# Tuning a nanobody against a DUF2849 protein

The target is a DUF2849 domain-containing protein from Paracoccaceae, and the sequence used here may be just one domain of it. The site is a patchwork of helix, strand and loop, with acidic side chains set among hydrophobic ones.

Target sequence: MTTLQPQKVISAKDTNDGEVVYLTSCDAWTPDVSIAELLSEEDFGWRLAFAQRLREVVDATLIDAREGAHGLSELVAA

Starting nanobody (VHH): QVQLVESGGGLVQAEGSLRLSCLVSGDISSHNALGWYRQAPGKQREFVARITSLDRISYADSVRGRFTISKDNSKKTLYLQMGSLQPEDTAVYYCRLTQTGAYWGQGTQVTVSS

A model of the two together, with the target as the first chain:
């Protein structure tokens, strides 16, 4: 459960309704953070750049996350 | 439990071609991505190519136009067709499955001689 490296997910706002959404490993957006792709440092740059080119969202950014129960992603309190 | 086994690496001359394979076994989420990363001596591991379960494909700029990623779902196999190989492509190539987190294969050595 405890990781030696901080991990992150990509969050953004849906351009249609402003809902907070998260990028999955299959390159779809979901409001369900538990299925968000959990990124390691080697992926931060290229995944963020990818997300920022997509027109269906705005304000794509990396936020702290961790692996929770059953291998699901969860946000880390700031 | 997921396992990834790479094969197809070896020694090849510059301008040559090589095809890597990765056999994927175990229980895999319907939402996933399969990809290739590589690590040259003294460098950080870098992204090469990725194909998602929705058939969306991404390449690193350094390999675009020379490498082609594909998969065969019936054989549970991921492929990387590498063409126009250069000495700078020399690295250990890793297969990776990403669901929420990542699973890695053991790597296969690709050496491109000048």
């Amino acid at each position: 459960m405890t990781t030696l490296q901080p991990q992150k997910v990509i969050s953004a706002k849906d351009t249609n309704d402003g809902e907070v959404v998260y990028l999955t490993s299959c390159d779809a957006w979901t409001p369900d953070v538990s299925i968000a792709e959990l990124l390691s440092e080697e992926d931060f740059g290229w995944r963020l750049a990818f997300a920022q080119r997509l027109r269906e969202v705005v304000d794509a950014t990396l936020i702290d996350a961790r692996e929770g129960a059953h291998g699901l992603s969860e946000l880390v309190a700031a | 439990q997921v396992q990834l086994v790479e094969s197809g690496g070896g020694l090849v001359q510059a301008e040559g071609s090589l095809r890597l394979s990765c056999l994927v076994s175990g229980d895999i989420s319907s939402h996933n991505a399969l990809g290739w990363y590589r690590q040259a001596p003294g460098k950080q591991r870098e992204f090469v190519a990725r194909i998602t379960s929705l058939d969306r494909i991404s390449y690193a700029d350094s390999v675009r136009g020379r490498f082609t990623i594909s998969k065969d779902n019936s054989k549970k196999t991921l492929y990387l067709q590498m063409g126009s190989l250069q000495p700078e492509d020399t690295a250990v190539y890793y297969c990776r499955l990403t669901q929420t987190g990542a699973y890695w294969g053991q790597g296969t050595q690709v050496t491109v001689s000048s």

Numbering runs sequentially along each chain, rather than by an antibody scheme. All structures and outcomes here are computed predictions, and no binding has been measured.

In the starting model, all three of the binder's CDR loops meet the target's Ser25–Asp27 stretch. Binder Arg96 forms salt bridges with target Glu37, Glu42 and Asp43, and binder Arg50 also pairs with Glu37. The framework takes part too, with Tyr37, Arg45, Phe47 and Trp104 facing a helical surface made of target Glu42, Asp43 and Trp46.

Each trial makes a swap in the incumbent, the best design so far, and is judged against it.

## 1. Gly101→Arg

With Gly101→Arg in CDR3, the modelled interaction gets stronger, and this design becomes the incumbent. Glycine has no consistent contact with the target, whereas arginine lies against target Glu67 and forms a salt bridge with it. The gain plausibly comes from a long, positive side chain reaching an acid the binder had left unused.

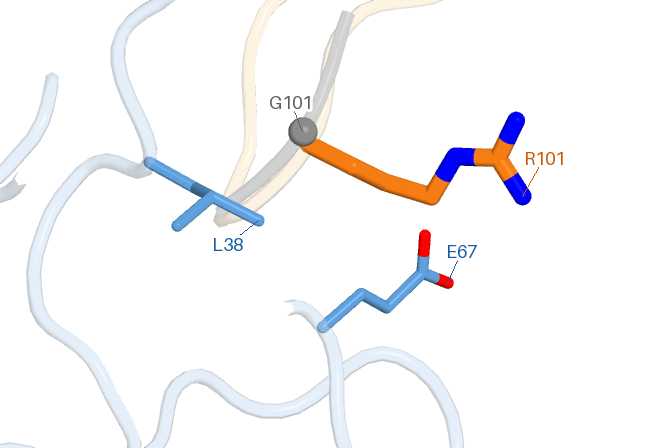
Gly101→Arg near target Leu38 and Glu67, with the old side chain gray, the new one orange and target residues blue. These views use one predicted model apiece and draw its polar contacts as dashes; the discussion ignores those that don't recur across predictions.

## 2. Ser58→Asn

Ser58→Asn in CDR2 weakens the modelled interaction, so serine stays. Serine only grazes target Trp46, and asparagine rests more fully against it. However, binder Arg56 loses its hydrogen bond to the backbone of target Asp27, which may offset the closer fit.

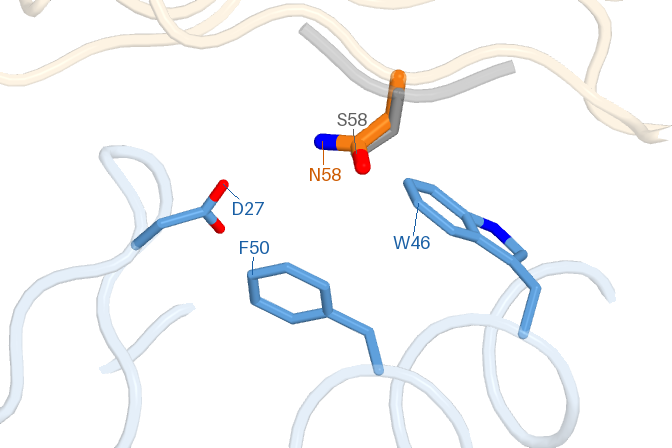
Ser58→Asn with target Asp27, Trp46 and Phe50.

## 3. Arg101→Thr

The modelled interaction gets weaker with Arg101→Thr in CDR3, and the incumbent stands. Threonine still touches target Glu67 and adds Leu38, but a short, neutral side chain cannot form the salt bridge. Simply being in contact with Glu67 seems a poor substitute for pairing with its charge.

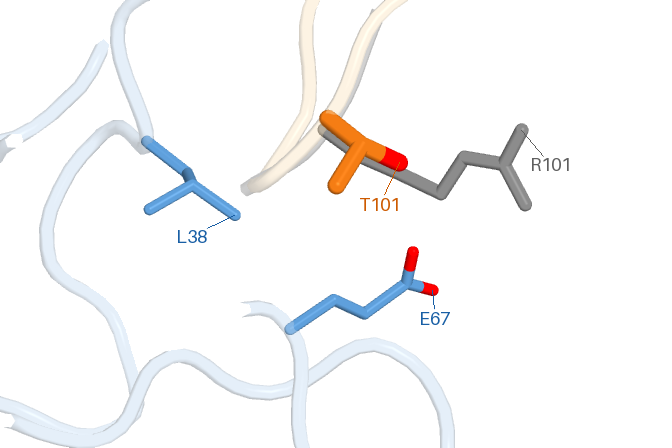
Arg101→Thr beside target Leu38 and Glu67.

## 4. Arg56→Asn

Arg56→Asn in CDR2 leaves the modelled interaction about the same and is not carried forward. Arginine donates a hydrogen bond to the backbone of target Asp27, while the shorter asparagine only brushes Cys26 and Asp27. That bond looks dispensable, which casts doubt on it as the whole explanation for trial 2.

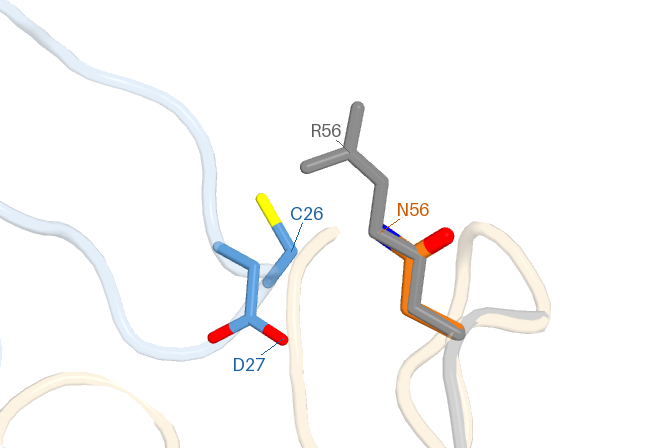
Arg56→Asn with target Cys26 and Asp27.

## 5. Arg56→Glu

Arg56→Glu, at the same position, makes the modelled interaction weaker, so arginine remains. Like asparagine, glutamate gives up the backbone hydrogen bond and makes only glancing contact with target Cys26 and Asp27. Since the neutral replacement is tolerated, the likelier problem is a negative charge close to Asp27.

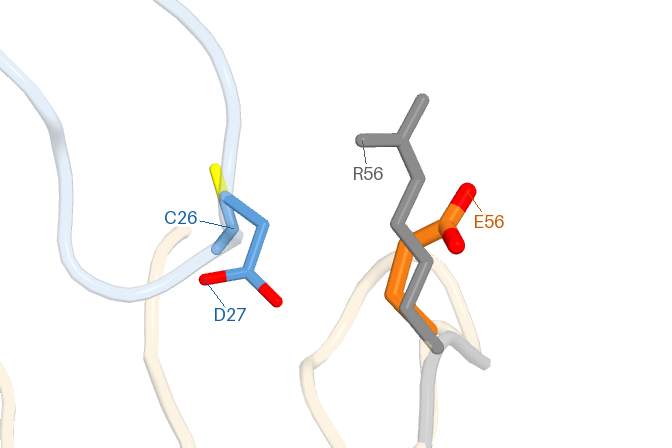
Arg56→Glu with target Cys26 and Asp27.

## 6. Arg101→Phe

After Arg101→Phe in CDR3, the modelled interaction is weaker, and the swap is dropped. The ring spreads across target Leu38, Glu67, Gly71 and Leu72, a broader footprint than arginine's. The leucines are reasonable partners for an aromatic group, but the added packing apparently does not repay the lost salt bridge.

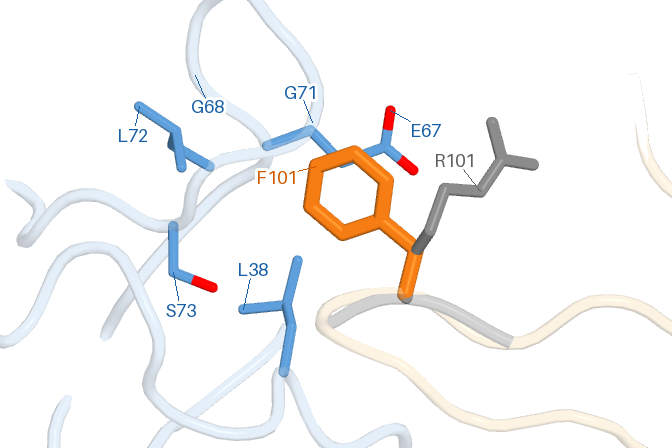
Arg101→Phe among target Leu38, Glu67, Gly71 and Leu72.

## 7. Ala33→Leu

Ala33→Leu in CDR1 gives a weaker modelled interaction, and alanine is retained. Both side chains sit against target Ser25, but with leucine the binder shifts. Its Arg50 loses a salt bridge that it makes to target Asp27 in the incumbent, and its Thr52 and Leu54 come away from target Cys26.

In exchange, binder Arg56 pairs with Asp27, while binder Arg45 and Ser58 settle against target Glu42 and Trp46, respectively. The rearrangement suggests too little room for leucine in the original pose.

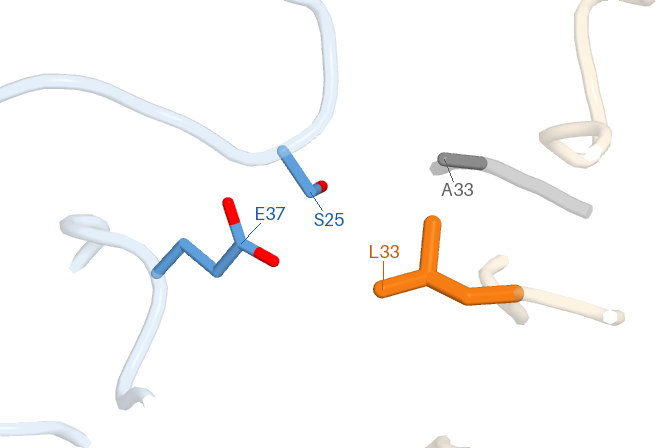
Ala33→Leu near target Ser25 and Glu37.

## 8. Ala33→Glu

With Ala33→Glu, the modelled interaction gets much weaker, and the incumbent is unchanged. Alanine nestles against target Ser25, but the glutamate variant cannot be placed reliably on the target, so there are no new contacts to interpret. Extra bulk and a negative charge near target Glu37 are possible causes.

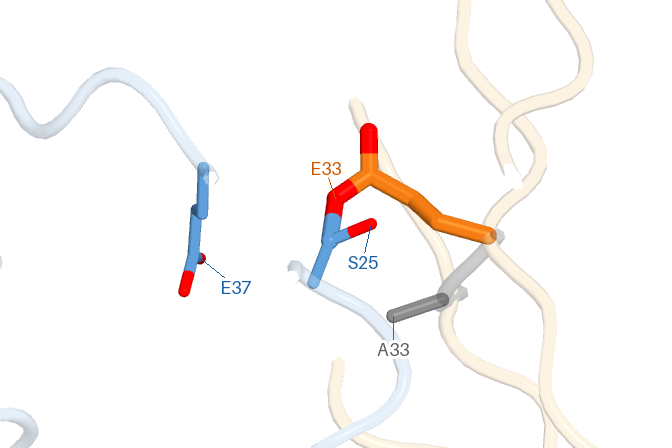
Ala33→Glu shown with target Ser25 and Glu37.

## 9. Ala33→Asp

Ala33→Asp greatly weakens the modelled interaction and is discarded. Aspartate loses alanine's contact with target Ser25 and finds no lasting partner. As the pose moves, binder Arg50 lets go of both the Ser25 backbone and target Asp27, and binder Thr52 leaves target Cys26. New contacts from binder Arg56 to Cys26 and from binder Ser58 to target Trp46 do not rescue it.

Both acids fare worse than leucine, suggesting that charge adds to a size problem here.

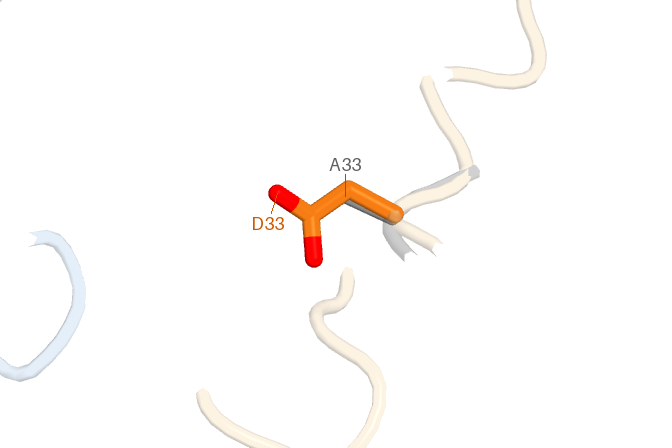
Ala33→Asp, with the old binder superimposed on the new pose.

## 10. Arg101→Tyr

The swap Arg101→Tyr in CDR3 leaves the modelled interaction weaker, so arginine keeps its place. Tyrosine covers the same target residues as phenylalanine and adds hydrogen bonds to the backbones of target Gly68 and Leu72. Threonine, phenylalanine and tyrosine all lack the salt bridge to target Glu67, which points to charge as arginine's advantage.

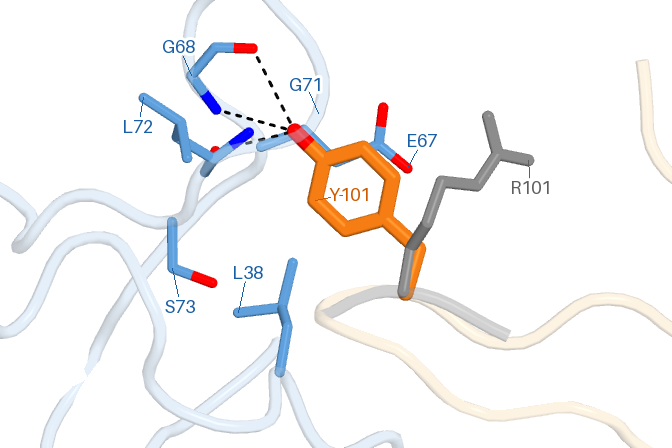
Arg101→Tyr among target Leu38, Glu67, Gly68, Gly71 and Leu72.

## 11. Asn32→Ser

The modelled interaction is essentially unchanged by Asn32→Ser in CDR1, and asparagine stays. Either residue merely skims target Ser25 and Cys26. The backbone of neighbouring binder His31 gains a hydrogen bond to Ser25, without evident benefit.

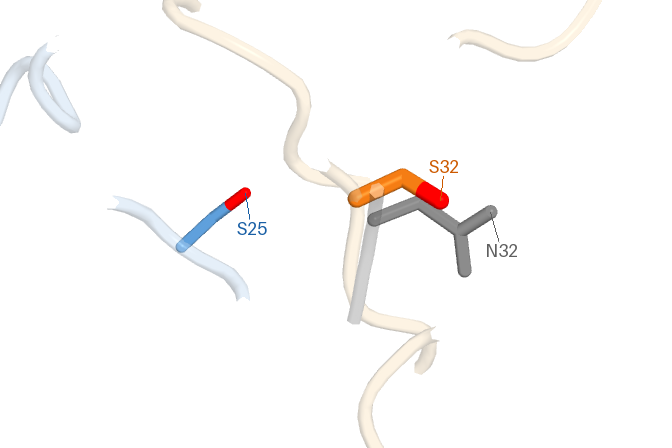
Asn32→Ser beside target Ser25.

## 12. Thr98→Ser

With Thr98→Ser in CDR3, the modelled interaction holds about level, and the incumbent keeps threonine. The hydrogen bond to target Ser25 survives, as it comes from the binder's backbone. Removing the methyl group costs packing against Ser25 and Glu37, but binder Thr52 gains contact with target Asp27, and binder Thr100 with target Leu38 and Gly71. These changes may roughly cancel.

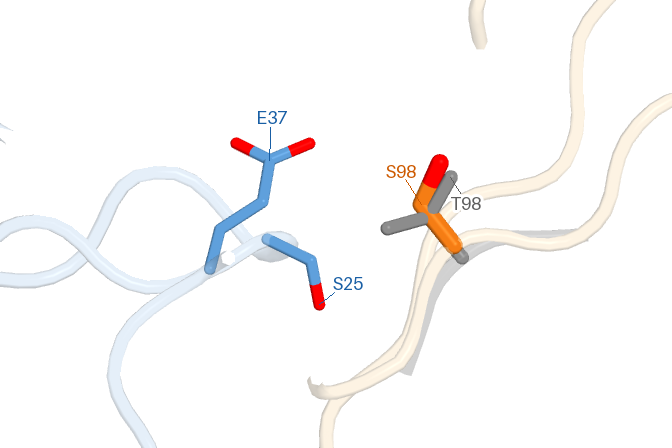
Thr98→Ser with target Ser25 and Glu37.

## 13. His31→Lys

His31→Lys in CDR1 strengthens the modelled interaction and joins Arg101 in the incumbent. Both histidine and lysine lean on target Cys26, so the contacts do not explain the gain. Lysine's more dependable positive charge may suit this acidic site, although it forms no salt bridge.

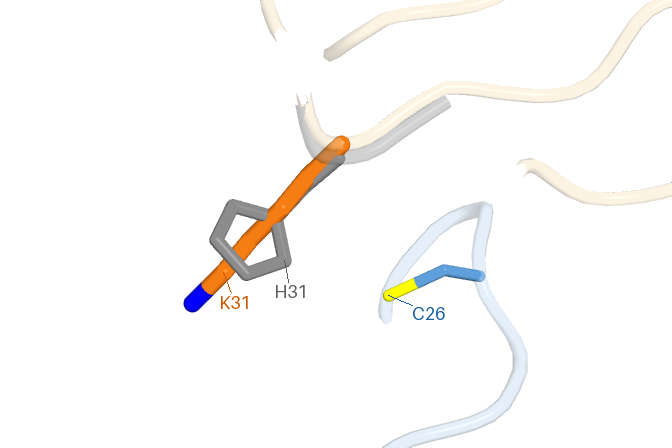
His31→Lys beside target Cys26.

## 14. Ser58→Asn

Ser58→Asn, now made in the Lys31 design, leaves the modelled interaction much as it was and is not adopted. As in trial 2, asparagine turns a light touch on target Trp46 into fuller contact, this time with no loss elsewhere. In neither background does that extra packing bring an advantage.

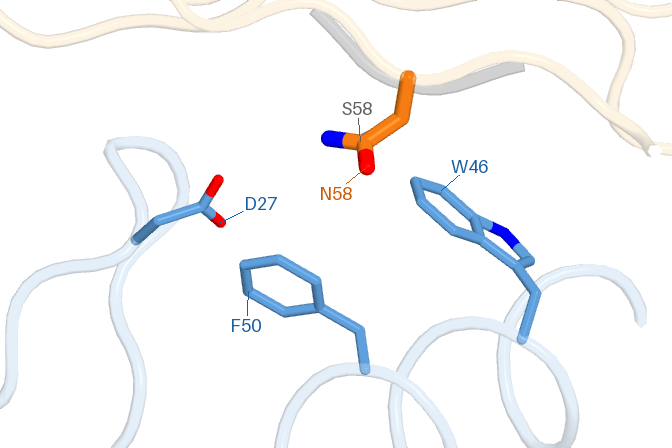
Ser58→Asn near target Asp27, Trp46 and Phe50.

## 15. Thr100→Met

The modelled interaction grows stronger with Thr100→Met in CDR3, giving a new incumbent. In the previous one, threonine lies against target Leu72 and Ser73. Methionine keeps Leu72, exchanges Ser73 for Ile35, and preserves the main-chain hydrogen bond with target Leu38. A flexible, nonpolar side chain probably fits between the isoleucine and leucine better than a short, polar one.

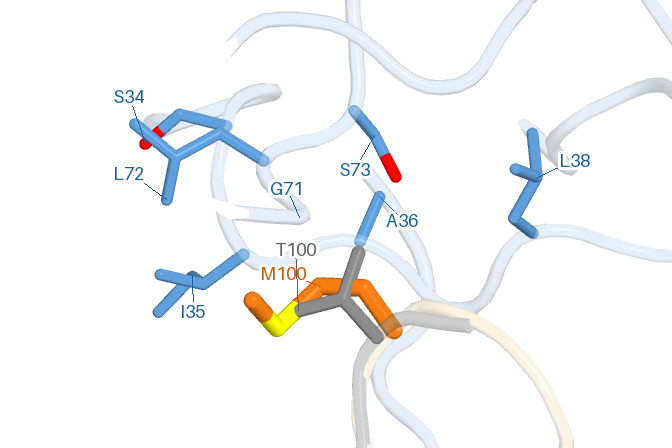
Thr100→Met among target Ile35, Leu38, Leu72 and Ser73.

## 16. Thr52→Arg

Thr52→Arg in CDR2 produces a weaker modelled interaction, so threonine is kept. Arginine retains the contact with target Cys26, adds a hydrogen bond to its backbone and reaches Asp27. Elsewhere, though, binder Lys31 leaves Cys26, binder Ala33 leaves target Ser25, and binder Arg96 loses its salt bridge to target Glu37. Even on an acidic surface, a bulky positive residue can apparently disturb more than it adds.

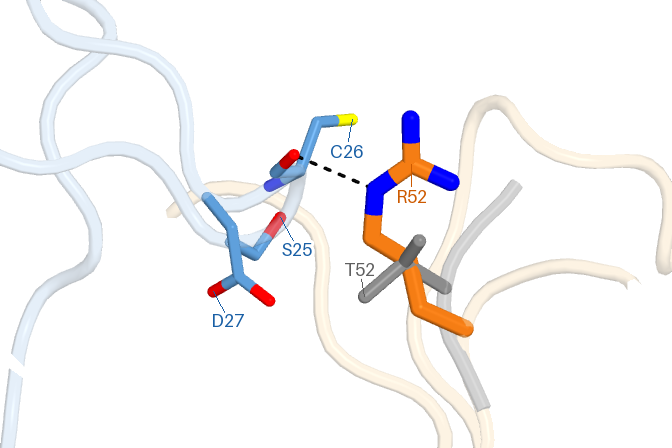
Thr52→Arg with target Ser25, Cys26 and Asp27.

## 17. Lys31→His

Lys31→His restores the original CDR1 residue, and the modelled interaction gets weaker, so lysine stays. Contact with target Cys26 persists either way and again offers no explanation. The result agrees with trial 13 and shows that the preference for lysine holds with Met100 present.

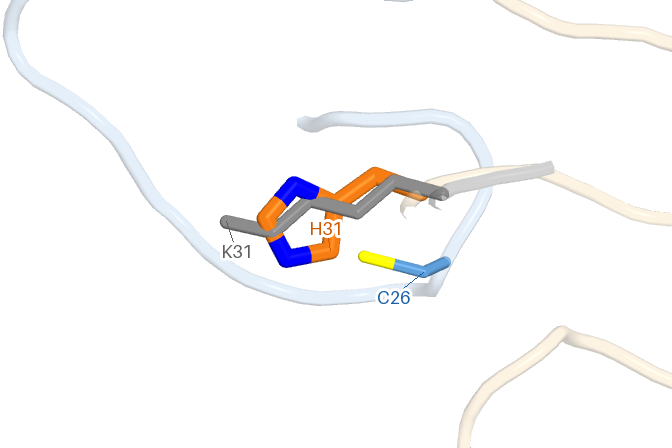
Lys31→His beside target Cys26.

## What this target wants from a binder

The best design overall carries His31→Lys + Thr100→Met + Gly101→Arg. Its modelled interaction is much stronger than the starting nanobody's, and its interface is predicted with confidence.

Final sequence: QVQLVESGGGLVQAEGSLRLSCLVSGDISSKNALGWYRQAPGKQREFVARITSLDRISYADSVRGRFTISKDNSKKTLYLQMGSLQPEDTAVYYCRLTQMRAYWGQGTQVTVSS

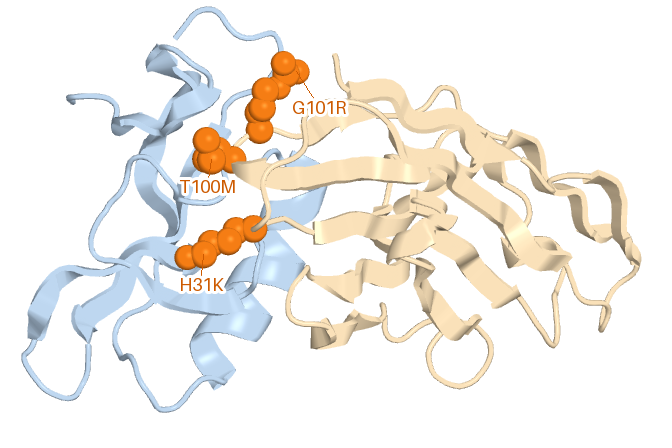
The whole final complex, with the target pale blue, the binder pale orange and side chains that differ from the start as orange spheres.

The predictions favor positive charges placed where they can reach the target's acids. Binder Arg96 pairs with target Glu37, Glu42 and Asp43, and binder Arg50 with Asp27 and Glu37, despite lying near target Arg47. The framework aromatics Tyr37, Phe47 and Trp104 cover the helical surface. None of these binder residues is swapped, so their importance is inferred from contacts alone.

Among the binder positions tested, the predictions favor arginine at 101, opposite target Glu67, and methionine at 100, against target Ile35 and Leu72. Along target Ser25 and Cys26, they prefer lysine over histidine at 31, a small alanine at 33 and threonine over arginine at 52. Serine at 32 or 98 and asparagine at 56 are tolerated without gain, while asparagine at 58 is neutral at best.

The changes to avoid, on these predictions, are trading the charge at 101 for more packing, crowding position 33 or 52, and placing an acidic side chain at 56 or, above all, at 33.